The target was a DsrE family protein from Halomonas. Its binding site was a largely helical, nonpolar surface bordered by loops and a few charged side chains.

Target sequence: MVDDVSRLITLSRAPYDSNTLREGLDVALVAAAFGEPVTLLFQGQGVLALVKDQAAGAPGQKAVHPILAMLEMYDIDELLVAEESLLRLGLAAEQLIPAAQVISNAELAALYRGGRDILHF

Starting design, a 64-residue minibinder: MSEEEKRRLIAEAFARYLRIMAALNALWLRALNSGDERRADALFREMKGQIKLFQRTVREIRAN

In the starting complex, two binder helices covered two patches of the target. Binder residues I10, F14, F54 and V58 gathered around target F34, while binder W28, F44, M47 and I51 surrounded target M73, with K48 and K52 forming salt bridges to the target's nearby D75. All structures and outcomes here were computed rather than measured, and real binding may differ. Each candidate was made from, and compared with, the best design so far, called the incumbent.

The first candidate combined F44Y and K48R in the binder's second helix, where F44 had rested on target E72 and M73 and K48 had paired with target D75. The predicted interface was better than that of the starting design, and both mutations were carried forward. Y44 lay against target A69 and M73. R48 kept the salt bridge, leaned on M73 and hydrogen-bonded to the backbone of E72 and M73. Arginine's several hydrogen-bond donors plausibly let it engage an acid and backbone carbonyls at once, although neither mutation was tested alone.

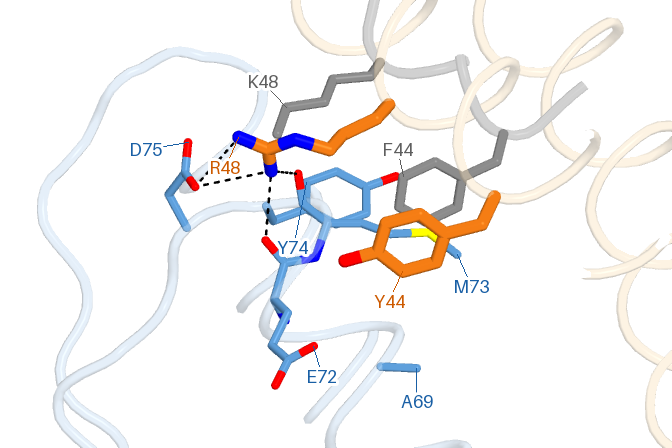
K48R and F44Y beside target A69 and E72 to D75, with old side chains in gray, new ones in orange and target residues in blue. These views use one predicted model apiece and draw its polar contacts as dashes; the text goes by what most predictions agree on, which may be fewer bonds.

Next came M21R and Q50H. Binder M21, in the first helix, had only grazed target Y74, and Q50, in the second, had no lasting target contact. The pair was predicted to weaken binding greatly. R21 hydrogen-bonded to Y74, but binder Y17, W28 and R48 lost their packing against target A33, M70 and M73, respectively. A charge introduced beside nonpolar contacts may have disturbed them.

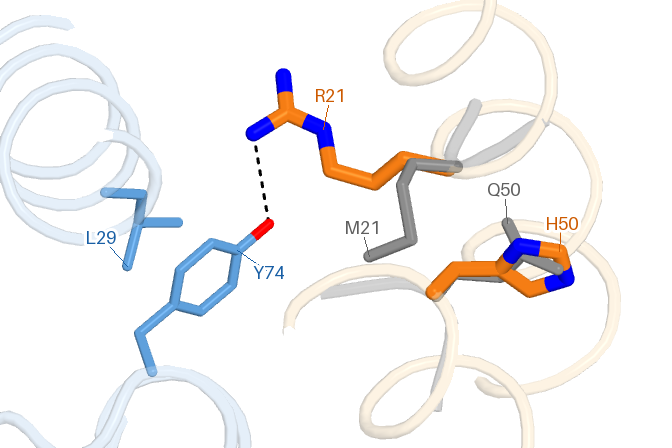
M21R and Q50H, shown with target L29 and Y74.

F14V and R48Q altered the first-helix ring that covered target V30 and F34 and the arginine that held target E72, M73 and D75. The computed verdict was strongly detrimental. The binder adopted a different pose, with V14 against target L89 and L91 and Q48 just reaching target Y16. Shrinking a side chain at one patch while removing a charge at the other probably left too little to favor the original placement.

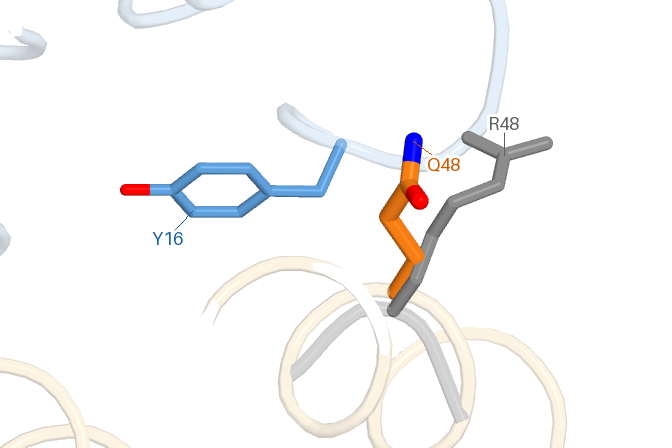
R48Q near target Y16, with the old binder laid onto the new pose.

R48F and I51P replaced the same arginine and a second-helix neighbor that sat on target M73 and Y74. The modelled interface was far worse than the incumbent's, and the binder could not be placed reliably. Phenylalanine cannot form a salt bridge, and proline may have distorted the helix where it met the target.

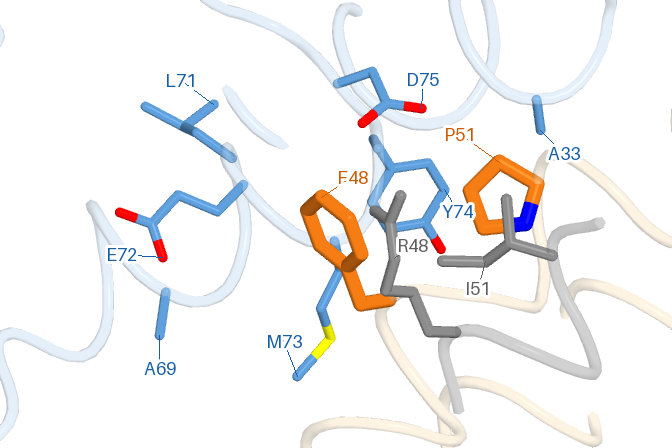
R48F and I51P laid onto the earlier pose, near target A33 and E72 to D75.

Another candidate carried M47F, R48Q and R62L, all in the second helix. M47 had contacted target M73, R48 had bridged to D75, and R62 had brushed F34. Together they were expected to weaken binding severely. No dependable pose emerged, so crowding at M73 and loss of the charge pair remained only possible explanations.

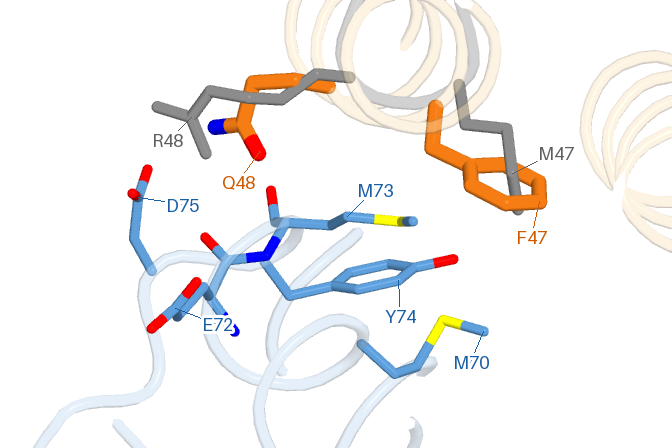
R48Q and M47F superimposed on the earlier pose, with target M70 and E72 to D75.

M21I, I51M and Q55K changed two binder residues next to target Y74, along with the glutamine that hydrogen-bonded to the backbone of target A32 and touched A33. The prediction judged the set highly detrimental and gave no trustworthy pose. The longer side chains at 51 and 55 may have fitted poorly so close to the target.

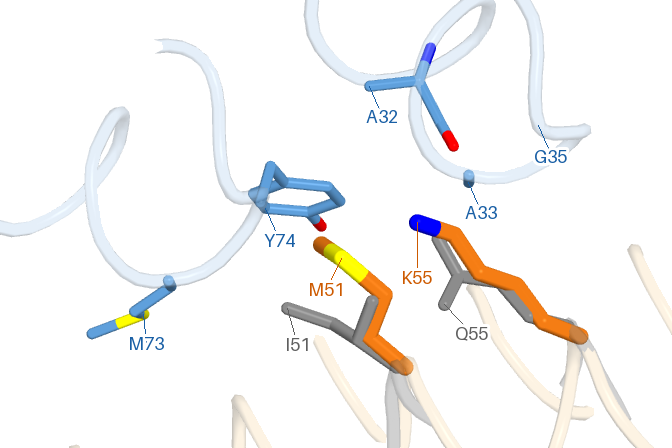
I51M and Q55K laid onto the earlier pose, beside target A32, A33, M73 and Y74.

F14M and L32F lay in the first helix, where F14 had met target V30 and F34 and L32 had met V64 in a target loop. The predicted interface fell far below the incumbent's. M14 retained only F34, and F32 lay on target P66 instead of V64. Poorer nonpolar fit at either position could have been responsible.

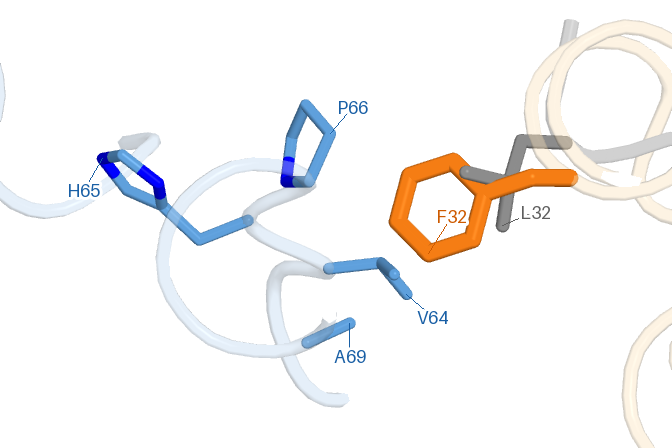
L32F with target V64, H65, P66 and A69.

E37G, Y44R and R48K were tried together in the second helix. E37 had formed a salt bridge with target K62, Y44 had covered A69 and M73, and R48 had engaged D75 and the nearby backbone. The expected effect was much weaker binding. G37 made no stable contact, R44 touched only M73, and K48 kept M73 and D75 without the backbone hydrogen bonds. Several losses probably added up, perhaps worsened by glycine's low helix propensity.

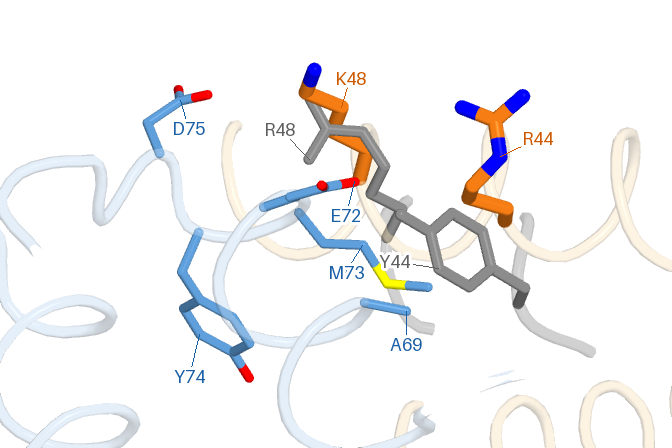
R48K and Y44R facing target A69 and E72 to D75.

Y17F, A26P and N33D all fell in the first helix. Y17 had rested on target A33 and hydrogen-bonded to Y74, whereas A26 and N33 had no persistent target contacts. The computed verdict was beneficial, and this candidate became the incumbent with all three mutations. F17 kept A33 without the hydrogen bond, and P26 and D33 still made no steady contact. Binder M21 now settled against target Y74 and binder Y44 hydrogen-bonded to the backbone of M73, although R48 no longer packed against that methionine. Removing the hydroxyl may have allowed closer nonpolar packing, but the other two mutations could also have adjusted the helix.

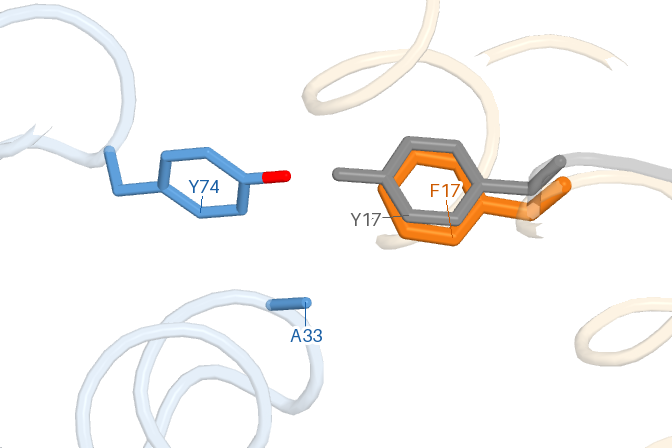
Y17F beside target A33 and Y74.

F14M and M21L changed the ring over target V30 and F34 and the methionine against target Y74. The modelled interface was worse than the incumbent's. M14 kept both partners, but L21 scarcely reached Y74. Leucine's shorter reach, the loss of a flat aromatic face at 14, or both may have loosened the fit.

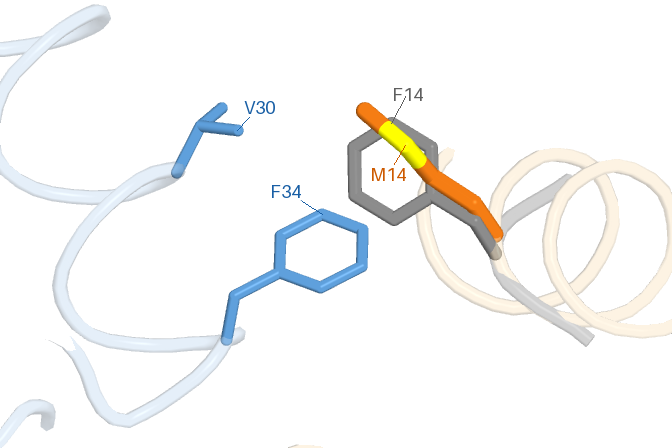
F14M with target V30 and F34.

The following candidate joined M21S, W28F and Q55F. M21 had contacted target Y74, W28 had spanned A69, M70 and M73, and Q55 had hydrogen-bonded to the backbone of A32 and A33. Predicted binding weakened sharply, and the binder's position was uncertain. The two smaller side chains presumably buried less surface, and a phenylalanine side chain could not supply glutamine's hydrogen bonds.

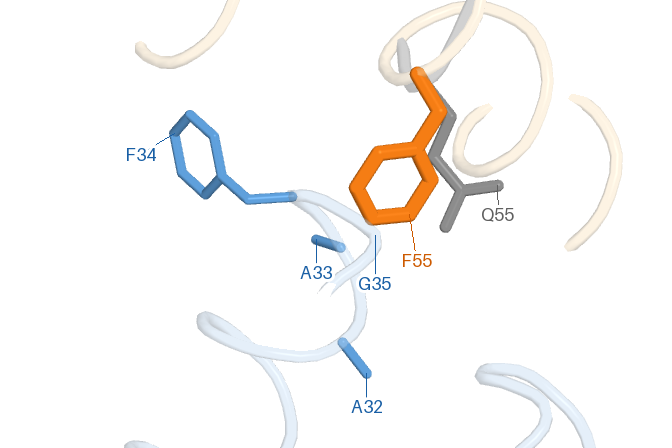
Q55F placed on the earlier pose, alongside target A32 to G35.

Y44F and M47V altered two binder residues on target M73, of which Y44 also touched A69 and bonded to the M73 backbone. The pair was computed to be detrimental. F44 lay on E72 and M73 with no hydrogen bond, and V47 still reached M73. Binder W28 gained target P66, while binder M21 lost its packing on Y74. The result was consistent with a useful role for the tyrosine hydroxyl, though the smaller valine may have contributed.

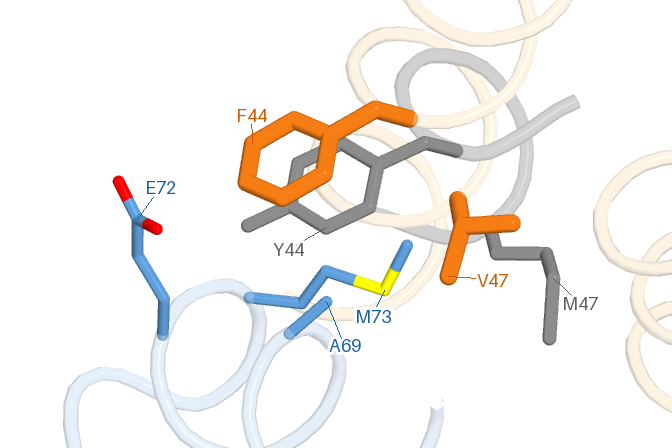
Y44F and M47V near target A69, E72 and M73.

F17L, I51V and Q55M replaced the binder's ring on target A33, its isoleucine on M73 and Y74, and its amide bonded to the A32 and A33 backbone. The predicted interface was far poorer than the incumbent's, with no reliable pose from which to read contacts. Lost hydrogen bonds at 55 and reduced packing at 17 were plausible causes.

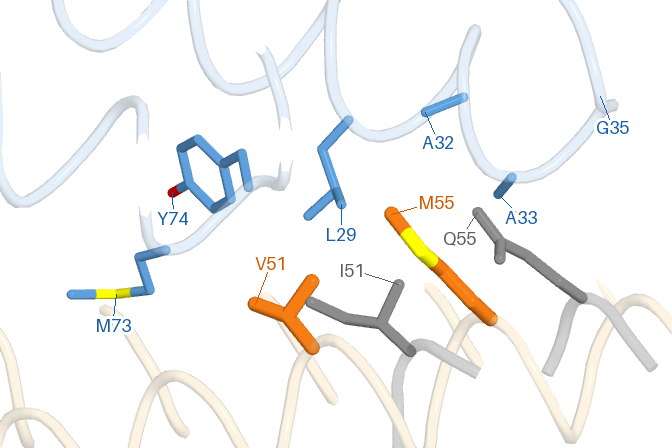
I51V and Q55M with target A32, A33, M73 and Y74.

F17A, R48V and Q55Y involved the same ring and amide, plus the arginine linked to target E72, M73 and D75. They were expected to weaken binding greatly, and the model settled on no convincing arrangement. Both patches had probably lost their backbone hydrogen bonds from 48 and 55, while alanine offered A33 little surface.

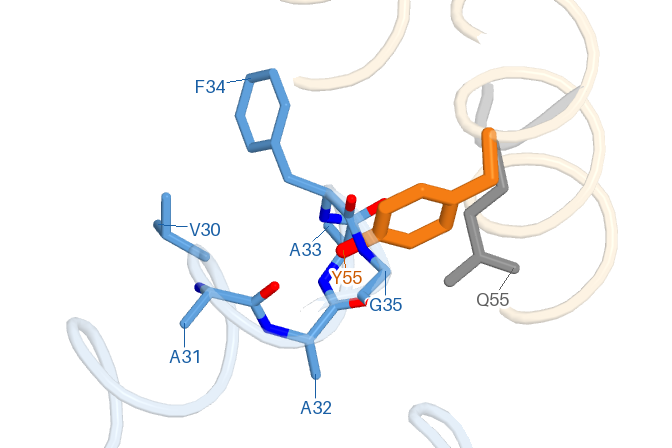
Q55Y overlaid on the earlier pose, with target V30 to G35.

E37Q and I51V changed a glutamate that by then only skimmed target K62 and the isoleucine on target M73 and Y74. In the prediction the pair was about inconsequential, and the incumbent was retained. Q37 lightly touched target V64, and V51 kept only Y74. Binder R62 gained a hydrogen bond to the backbone of target F34 as binder Y44 lost its bond to M73, changes that may have offset each other. Valine's tolerance here suggested that it was not the sole cause of the earlier drop with F17L and Q55M.

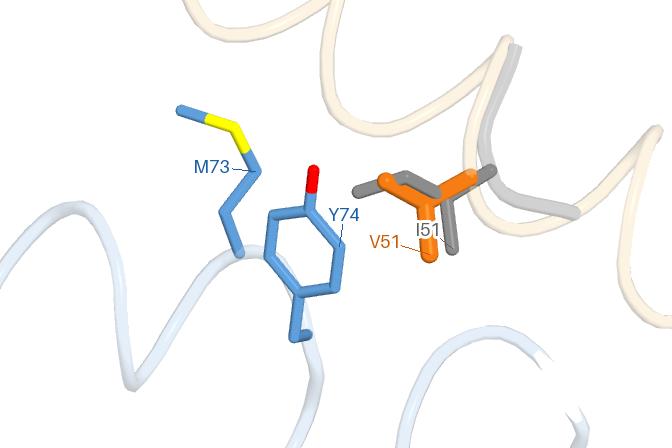
I51V beside target M73 and Y74.

F17V and R48L substituted aliphatic side chains for the ring on target A33 and the arginine bonded to target E72, M73 and D75. The computed interface was far worse than the incumbent's, and no pose could be assigned with confidence. Leucine could reproduce none of arginine's polar contacts, and valine may have been too short at 17.

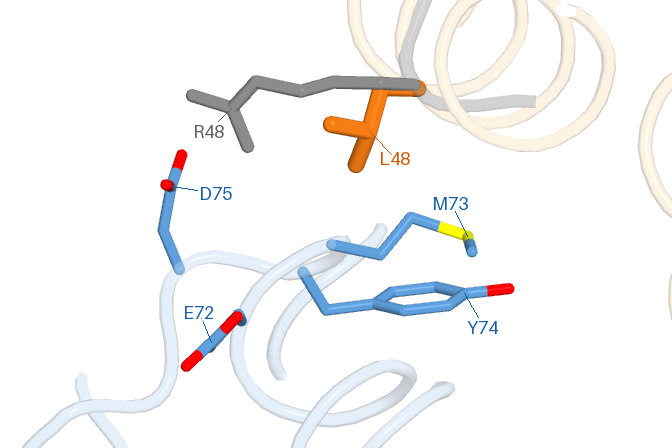
R48L laid onto the earlier pose, next to target E72 to D75.

The best design overall carried Y17F, A26P, N33D, F44Y and K48R. It ranked far above the starting design in the predictions, and its interface was modelled with confidence.

Final sequence: MSEEEKRRLIAEAFARFLRIMAALNPLWLRALDSGDERRADALYREMRGQIKLFQRTVREIRAN

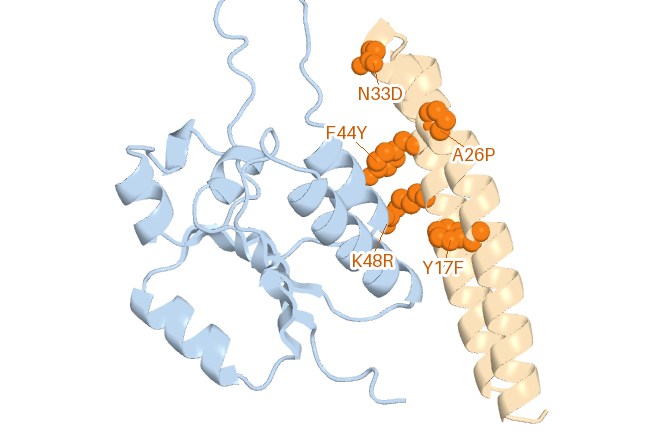
The whole final complex, with the target in pale blue, the binder in pale orange and side chains that differ from the start as orange spheres.

The predictions favored a binder that covered both nonpolar patches with sizeable hydrophobic side chains. Binder I10, F14, F17, F54 and V58 covered target V30, A33 and F34, with aromatic rings apparently preferred at 14 and 17. Binder M21, W28, Y44, M47 and I51 enclosed the region around target M73 and Y74, and L32 reached target V64. The favored polar contacts were R48 and K52 opposite target D75, together with hydrogen bonds to the target backbone from tyrosine at 44, arginine at 48 and glutamine at 55.

The predictions disfavored every candidate that replaced binder F14, M21, M47, R48 or Q55 or removed the ring at 17. Proline or methionine at 51 also appeared only in much poorer candidates, whereas valine was tolerated there in one pairing, as was proline at 26, a position without steady target contact. Because mutations always came in groups, these preferences were inferred from combinations and not established for any single residue.